Interviewer: This site on leucine-responsive regulatory protein poses a mixed chemical problem: a strand edge offers backbone hydrogen bonds, while the helix beside it mingles greasy and charged side chains.

The target sequence is: MDETDRRLLDLLRVNGRIGWAELGERIGLSASAVRRRVDRLTERGIIRGFTVDVDPDAEQGPGVAAYVELFCRGTVAPGELQRMLSAVPEVVTAGTITGEADALVLLRSRDVRSLEDALERLRMAPNVDHTRSAVVLTWLVSR

The starting 93-residue minibinder is: GRELASRFLSEEGLRQLEEASRVRYPDIRGYDVISYYDADGDLIAAISVLRKDGSKDSYRLRFRFRSKEELRRVLEFVRVINFDEDGYLRYED

Predicted structure:
């Protein structure tokens, strides 16, 4: 994957419906060259598909979301956290972070009580000592 | 600072904090602290404590504040809520 492919992907991330001619004008390629690169990236599995960015409130009702700091007892391997977090359906994303907390997790559920229940299930893991969470008020950017 | 932060607790919040402070949790399995705003705009810090025997206690601390600076102090208080090695709730550091 070359630098031209990277620029092409960056533009597609912003607007997946950009026309090939317009995309080509921005990166210095003909529309046919763009099409060929998109086809190749798709065949290689680098482009996995296109989707829509839908307001979750419009689709299923808002529910609630929270960012959760996980504080673990001792050192916990990322693979152990991955297995544990993968088993919790409310987890949307999670990553280990630099800082005092070991991981930062995004949860989504119906309401705050359901978030509390999800946090309780997270504590079932033997390495999790405690969590600190804050509920999301407004999504400023959500892709 | 902790006396200042406790100044913002509602009367019920103070009773919740006093009750939580009287209970000893020597066999705590874990706990969580979650913060959110209620319908009136007050900050709620919900504390859930799980014991090894599976029993649970829950506390809800309601804070009232009049400014962003007061809110910052309330959030600092919430950040330091923890349980010490003897199983007592602490909120000073």
């Amino acid at each position: 994957m070359d630098e031209t492919d990277r620029r092409l992907l960056d533009l597609l991330r912003v607007n997946g419906r950009i026309g090939w001619a317009e995309l080509g004008e921005r990166i210095g390629l003909s529309a046919s060259a763009v099409r060929r690169r998109v086809d190749r990236l798709t065949e290689r599995g680098i482009i996995r598909g296109f989707t829509v960015d839908v307001d979750p409130d419009a689709e299923q009702g808002p529910g609630v979301a929270a960012y959760v700091e996980l504080f673990c007892r001792g050192t916990v391997a990322p693979g152990e956290l991955q297995r544990m977090l993968s088993a919790v359906p409310e987890v949307v994303t999670a990553g280990t972070i630099t800082g005092e907390a070991d991981a930062l997790v995004l949860l989504r559920s119906r309401d705050v009580r359901s978030l509390e229940d999800a946090l309780e299930r997270l504590r079932m893991a033997p390495n999790v000592d405690h969590t600190r969470s804050a509920v999301v008020l407004t999504w400023l950017v959500s892709r | 600072g902790r006396e200042l932060a406790s100044r913002f607790l509602s009367e019920e919040g103070l009773r919740q904090l006093e009750e939580a402070s009287r209970v000893r949790y020597p066999d705590i399995r874990g706990y969580d602290v979650i913060s959110y705003y209620d319908a009136d705009g007050d900050l709620i810090a919900a504390i859930s404590v799980l014991r090894k025997d599976g029993s649970k206690d829950s506390y809800r601390l309601r804070f009232r504040f009049r400014s962003k600076e007061e809110l910052r102090r309330v959030l600092e208080f919430v950040r330091v809520i923890n349980f010490d090695e003897d199983g007592y709730l602490r909120y000073e550091d």

How do they meet?

Designer: The structures and binding changes here are all computed, not measured in a laboratory. The binder's first strand pairs with the target's edge through the backbones of Tyr31, Val33 and Ser35. Alternating with them, binder Asp32, Ile34 and Tyr36 face the target's helix.

Interviewer: Take each binder variant against the best design so far. Does valine in place of Ile34, with methionine in place of Ser35, reduce affinity?

Designer: Yes, predicted affinity falls sharply. Ile34 rests against target Glu116, Leu119 and Ser133, while the variant has no reliable placement. Valine may underfill that space, but methionine could also be responsible.

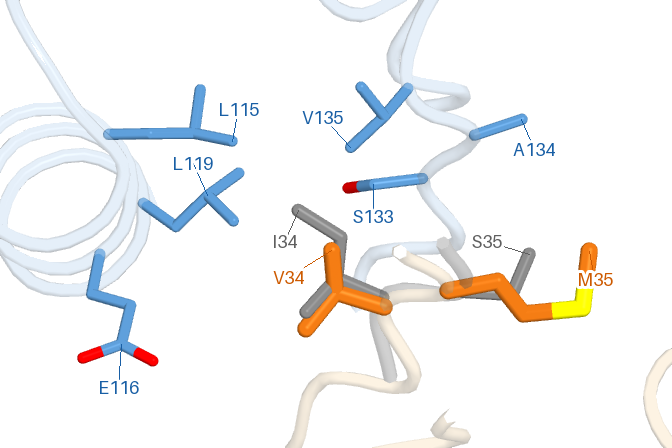
Valine in place of Ile34 and methionine in place of Ser35, with old side chains gray, new ones orange, and target residues, including Leu119 and Ser133, blue. These views use one predicted model apiece and draw its polar contacts as dashes; the text follows the consensus of the predictions, so the two can differ.

Interviewer: True or false: isoleucine in place of Gly30, with aspartate in place of Val80, would boost affinity.

Designer: False; expected affinity drops steeply, and the binding arrangement becomes uncertain. Gly30 grazes target Arg123 and Asp129, where a branched side chain might not fit. Val80 has no lasting target contact, though a charge there might disturb the binder itself.

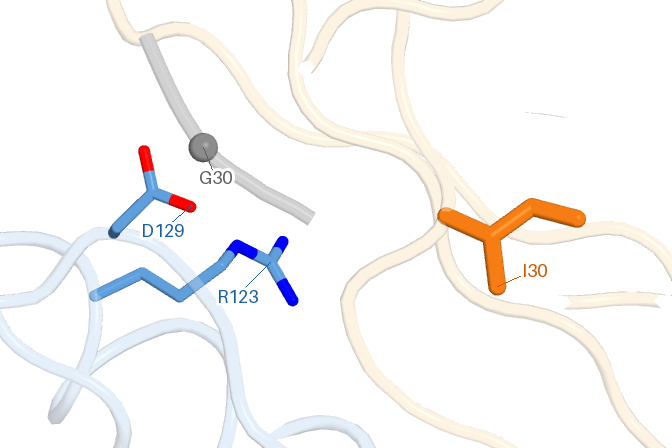
Isoleucine in place of Gly30, overlaid on the earlier pose beside target Arg123 and Asp129.

Interviewer: How is the bound state affected by glutamate in place of Asp32, isoleucine in place of Tyr37 and aspartate in place of Arg60?

Designer: It is predicted to be destabilised, with no dependable geometry. Asp32 and Arg60 form salt bridges with target Arg123 and Glu116 respectively, and Tyr37 meets target Leu137. Aspartate at 60 might repel that glutamate, but its effect isn't isolated.

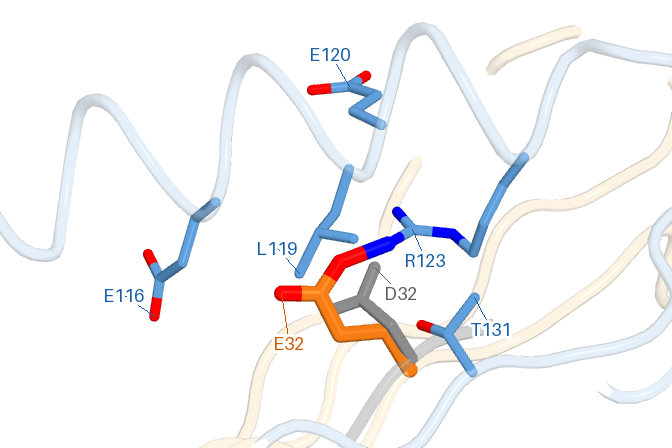
Glutamate in place of Asp32, near target Leu119 and Arg123.

Interviewer: Does alanine in place of Tyr36 reduce affinity?

Designer: Yes, modelled affinity decreases. The tyrosine covers target Val112 and Val135. The variant's placement is unclear, but a methyl group probably cannot cover that nonpolar patch as a ring does.

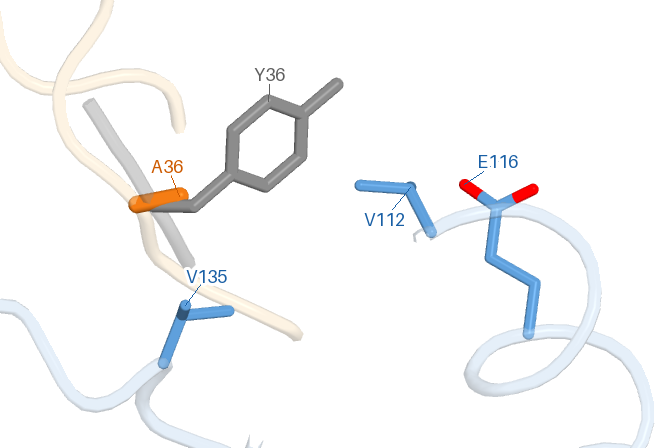
Alanine in place of Tyr36, near target Val112 and Val135.

Interviewer: True or false: glutamate in place of Asp32, with phenylalanine in place of Tyr36, would strengthen binding.

Designer: False; predicted binding is much weaker, and no clear complex emerges. Both mutations look conservative, yet one lengthens the acid beside target Arg123 and the other removes the hydroxyl from the ring on the target's valines. Either could matter.

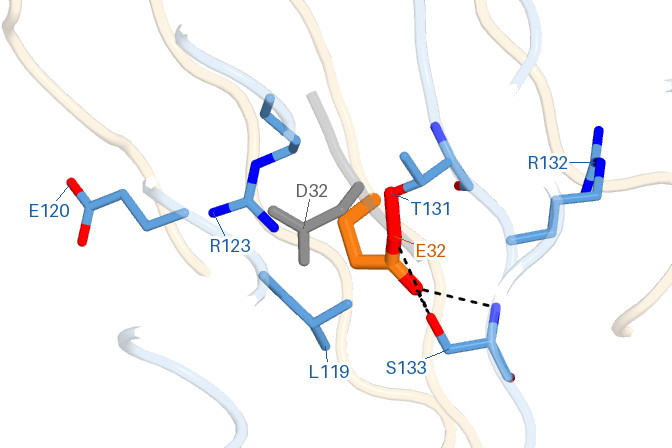
Glutamate in place of Asp32, near target Arg123, Thr131 and Ser133.

Interviewer: How would you characterise the bound state with glutamine in place of Ile34, valine in place of Arg79 and glutamate in place of Val80?

Designer: Strongly destabilised in the prediction, with no trustworthy pose. Glutamine makes the side chain facing target Leu119 polar, and valine cannot reproduce Arg79's salt bridge to target Glu69. The three mutations' contributions can't be separated.

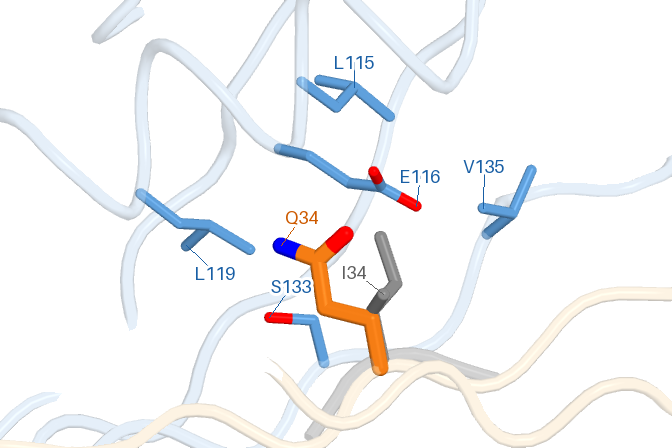
Glutamine in place of Ile34, overlaid on the earlier pose beside target Leu115 and Leu119.

Interviewer: Does tyrosine in place of Asp32, with asparagine in place of Ala46, reduce affinity?

Designer: Yes, computed affinity falls a long way. Asp32 sits against target Leu119 and Arg123, and Ala46 just reaches target Glu116. Larger residues may crowd that helix, though the new contacts are unresolved.

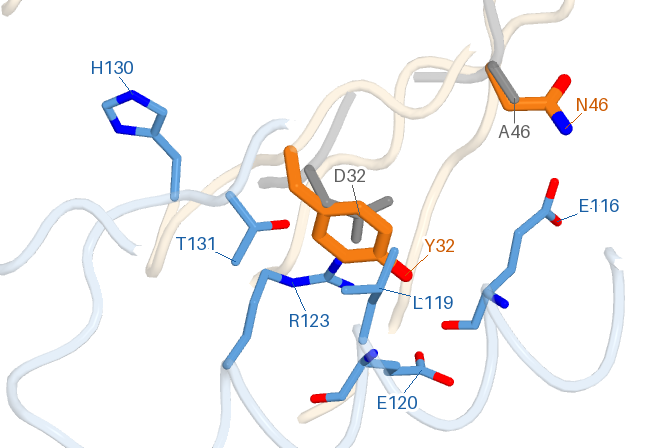
Tyrosine in place of Asp32 and asparagine in place of Ala46, overlaid on the earlier pose beside target Glu116, Leu119 and Arg123.

Interviewer: True or false: leucine in place of both Ile34 and Tyr37, with histidine in place of Asn82, would boost affinity.

Designer: True, predicted affinity goes up, and all three carry forward. Leu34 keeps isoleucine's partners and adds target Leu115. Leu37 still meets target Leu137, and His82, like asparagine, only brushes target Arg132. Binder Asp32 trades its salt bridge with target Arg123 for a hydrogen bond to target Ser133. Fuller packing at 34 is a plausible but unproven cause.

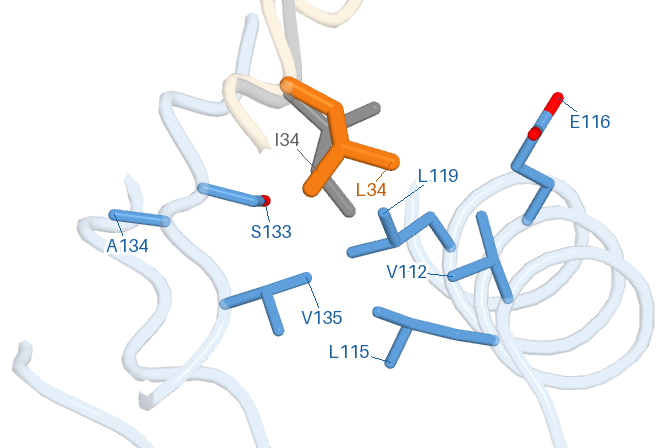
Leucine in place of Ile34, near target Leu115, Glu116, Leu119 and Ser133.

Interviewer: What happens to the bound state with isoleucine in place of Arg29 and glutamine in place of Tyr36?

Designer: It is predicted to be greatly destabilised, leaving the binder's position uncertain. Arg29 has a backbone hydrogen bond to target Arg73, and Tyr36 covers the target's two valines. Polar glutamine probably suits them poorly, though either mutation may contribute.

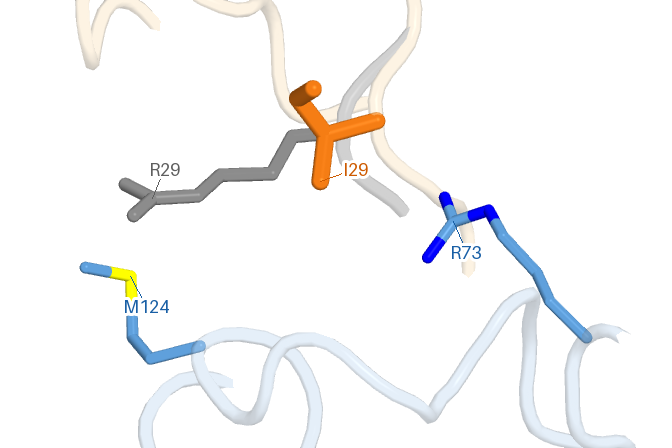
Isoleucine in place of Arg29, overlaid on the earlier pose beside target Arg73 and Met124.

Interviewer: Does asparagine in place of Asp32, with glutamate in place of Leu34, weaken binding?

Designer: Yes, modelled binding weakens greatly. Asn32 preserves aspartate's contacts, but Glu34 leaves target Leu115, Glu116 and Leu119, lying against the target's strand and hydrogen-bonding to its Ser133. Binder Tyr36, Lys56 and Arg60 also lose helix contacts. A charge in a greasy spot is the likelier culprit.

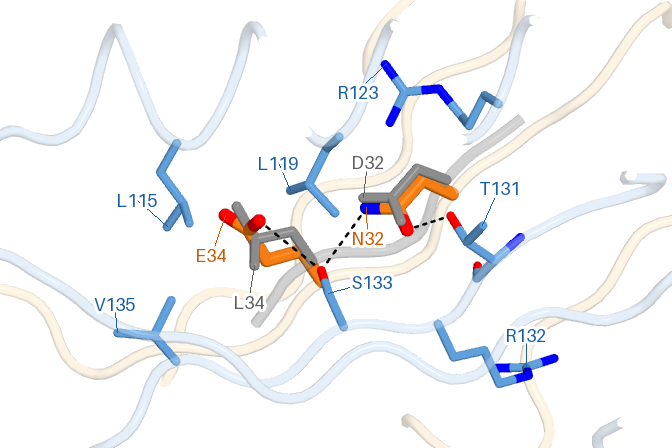
Asparagine in place of Asp32 and glutamate in place of Leu34, near target Leu119, Thr131 and Ser133.

Interviewer: True or false: arginine in place of Ser6, with glutamine in place of Lys68, would boost affinity.

Designer: True, computed affinity rises, and both are kept. These positions lie in binder helices and make no consistent target contact before or after, so the contacts don't explain the gain.

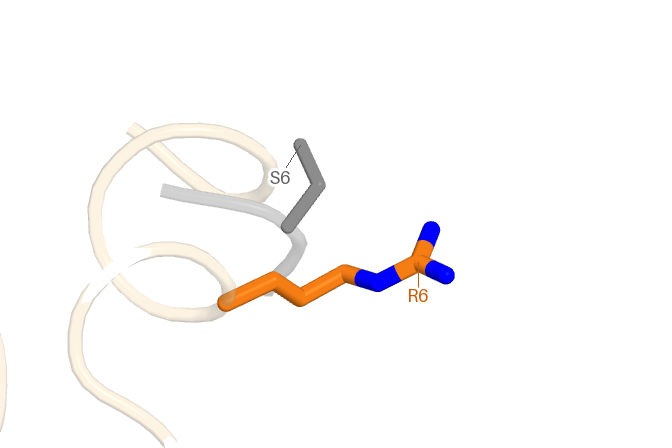
Arginine in place of Ser6, with no target residue close enough to draw.

Interviewer: How does the complex respond to serine in place of Tyr31, phenylalanine in place of Ser35 and tryptophan in place of Ser48?

Designer: It is expected to be far less stable, with no well-defined arrangement. Serine removes the ring lying on target His130. Phenylalanine adds bulk along the paired strands, as tryptophan does near target Arg123. Lost packing and crowding are both possible.

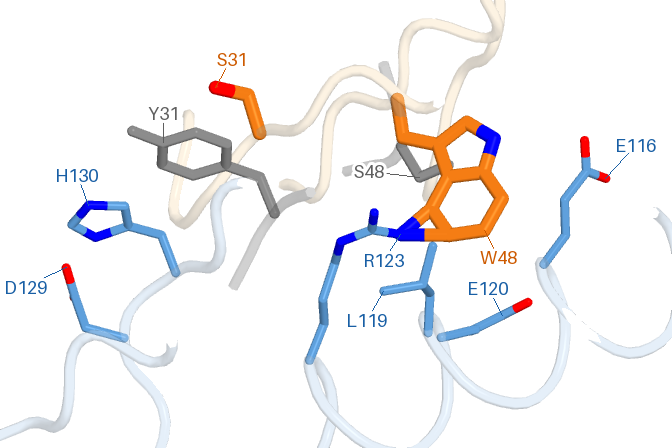
Serine in place of Tyr31 and tryptophan in place of Ser48, near target Arg123 and His130.

Interviewer: Does arginine in place of Ile81 reduce affinity?

Designer: Yes, predicted affinity plunges, and the binder has no settled placement. This loop residue makes a backbone hydrogen bond to target Arg132. Arginine has the same backbone groups, so the nonpolar side chain may help position the loop.

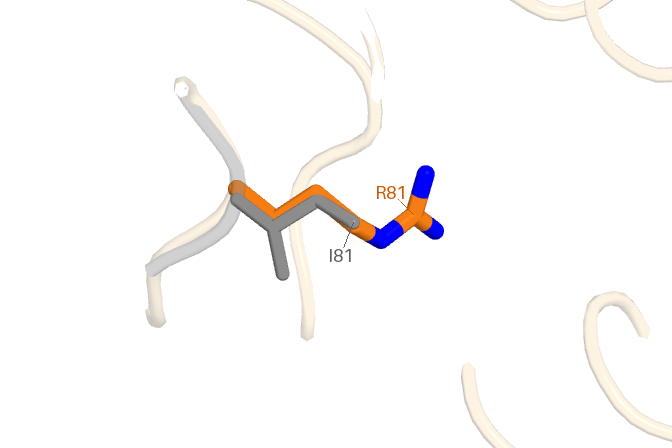
Arginine in place of Ile81, with no target residue near enough to show.

Interviewer: True or false: isoleucine in place of Leu50, with leucine in place of Lys56, would strengthen binding.

Designer: False; expected affinity goes down. Ile50 packs more fully against target Arg123 and Met124, but Leu56 gives up lysine's packing and salt bridge with target Glu120 and merely skims target Arg123. Neither mutation can be blamed individually.

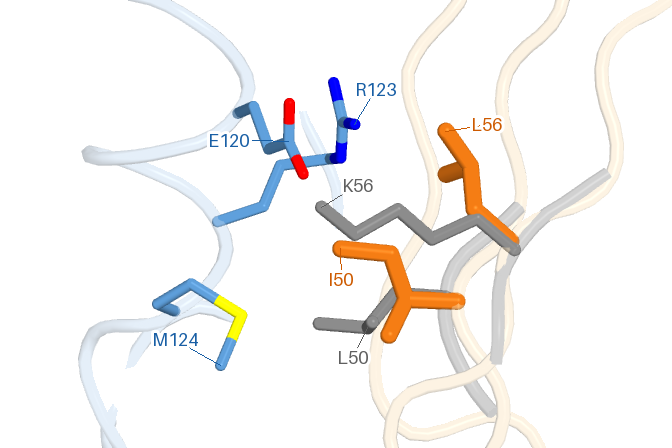
Isoleucine in place of Leu50 and leucine in place of Lys56, near target Glu120, Arg123 and Met124.

Interviewer: How would you characterise the impact of serine in place of Gly30?

Designer: The modelled bound state is stabilised, and the mutation carries forward. Glycine makes only glancing contacts, whereas serine nestles against target Arg123 and hydrogen-bonds to its backbone. A small polar side chain seems to suit the end of that helix.

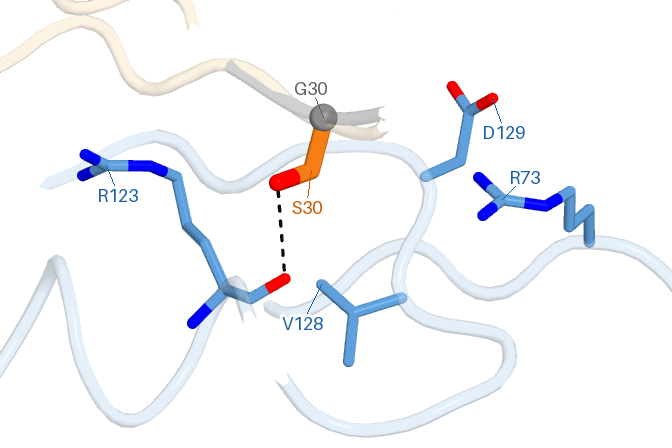
Serine in place of Gly30, near target Arg73, Arg123 and Asp129.

Interviewer: Does aspartate in place of Ile81 reduce affinity?

Designer: Yes, computed affinity drops severely, with no credible pose. Both charges now fare badly here, suggesting that the loop bonding to target Arg132 needs a hydrophobic anchor.

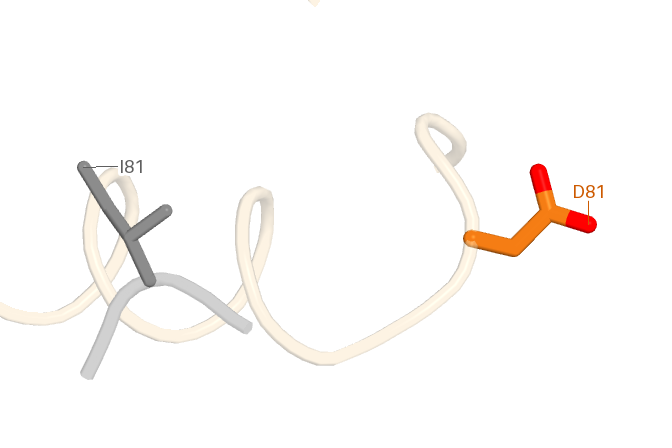
Aspartate in place of Ile81, overlaid on the earlier pose with no target residue close enough to draw.

Interviewer: True or false: serine in place of Glu3, tyrosine in place of Ser35 and isoleucine in place of Arg72 would boost affinity.

Designer: False; predicted affinity is much lower. Tyr35 keeps the strand pairing and leans on target Arg132, but binder Ile81 loses its bond to that residue, and binder Arg29 approaches the like-charged target Arg73. Tyrosine may displace the loop. Positions 3 and 72 make no regular target contact, though they could act indirectly.

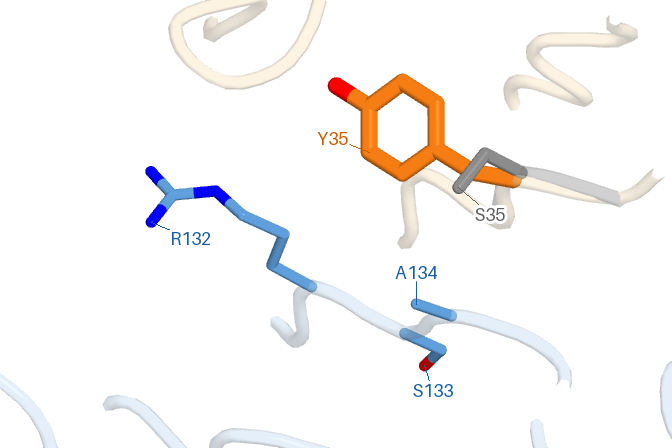
Tyrosine in place of Ser35, near target Arg132, Ser133 and Ala134.

Interviewer: What do isoleucine in place of Arg29 and histidine in place of Asp32 do to the bound state?

Designer: They are predicted to destabilise it greatly. Ile29 loses arginine's hydrogen bond to the backbone of target Met124. His32 exchanges bonds to target Thr131 and Ser133 for one to target Glu120. Binder Ser48 gains bonds to target Glu120 and Arg123, apparently without compensating.

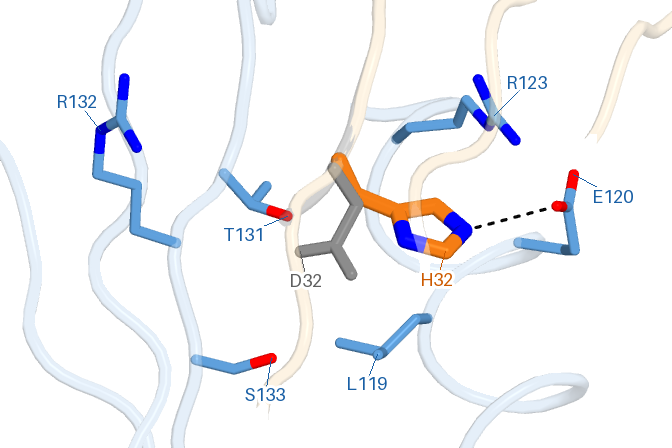
Histidine in place of Asp32, near target Glu120, Thr131 and Ser133.

Interviewer: Do threonine in place of Lys56, serine in place of Val80 and leucine in place of Ile81 reduce affinity?

Designer: No, predicted affinity seems about steady, and the best design so far stands. Leu81 retains the backbone bond to target Arg132, fitting the hydrophobic anchor idea, while Ser80 loses a faint contact there. Thr56 forfeits the salt bridge to target Glu120, which therefore looks dispensable in this combination.

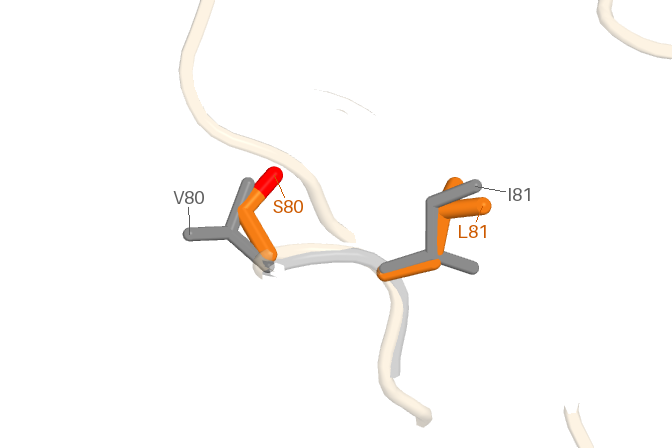
Leucine in place of Ile81 and serine in place of Val80, with no target residue near enough to show.

Interviewer: Which design ranks highest overall?

Designer: The one carrying Arg6, Ser30, Leu34, Leu37, Gln68 and His82. Its predicted binding is far better than the starting design's, and its interface is modelled with confidence.

Its sequence is: GRELARRFLSEEGLRQLEEASRVRYPDIRSYDVLSYLDADGDLIAAISVLRKDGSKDSYRLRFRFRSQEELRRVLEFVRVIHFDEDGYLRYED

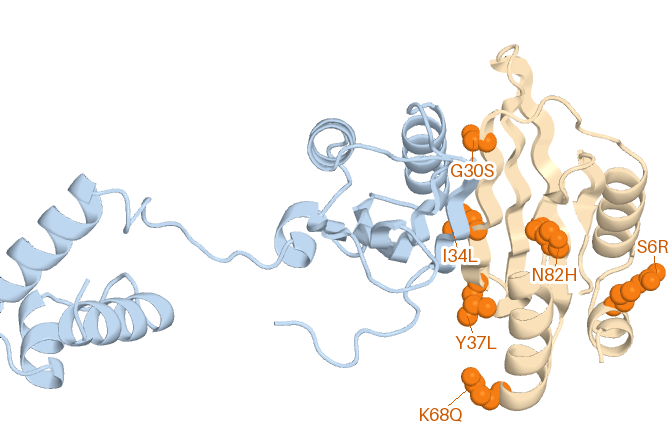
The whole final complex, with the target pale blue, the binder pale orange and side chains that differ from the start as orange spheres.

Interviewer: So what does this target want from a binder?

Designer: The predictions favor a strand whose positions 31, 33 and 35 pair with the target's backbone from Asp129 to Val135. Along it, they favor a small hydrogen-bonding serine at 30, aspartate at 32 for target Thr131 and Ser133, leucine at 34 for target Leu115 and Leu119, tyrosine at 36 over target Val112 and Val135, and leucine at 37 against target Leu137.

Around that strand, binder Arg29 bonds to the backbone of target Met124, binder Arg60 pairs with target Glu116, and isoleucine or leucine at 81 suits the loop beside target Arg132.

The predictions argue against charge at 81 and against cutting 36 down to alanine. Less firmly, because those mutations come in combinations, they also disfavor polar residues at 34 and bulky ones at 30, 32 and 35.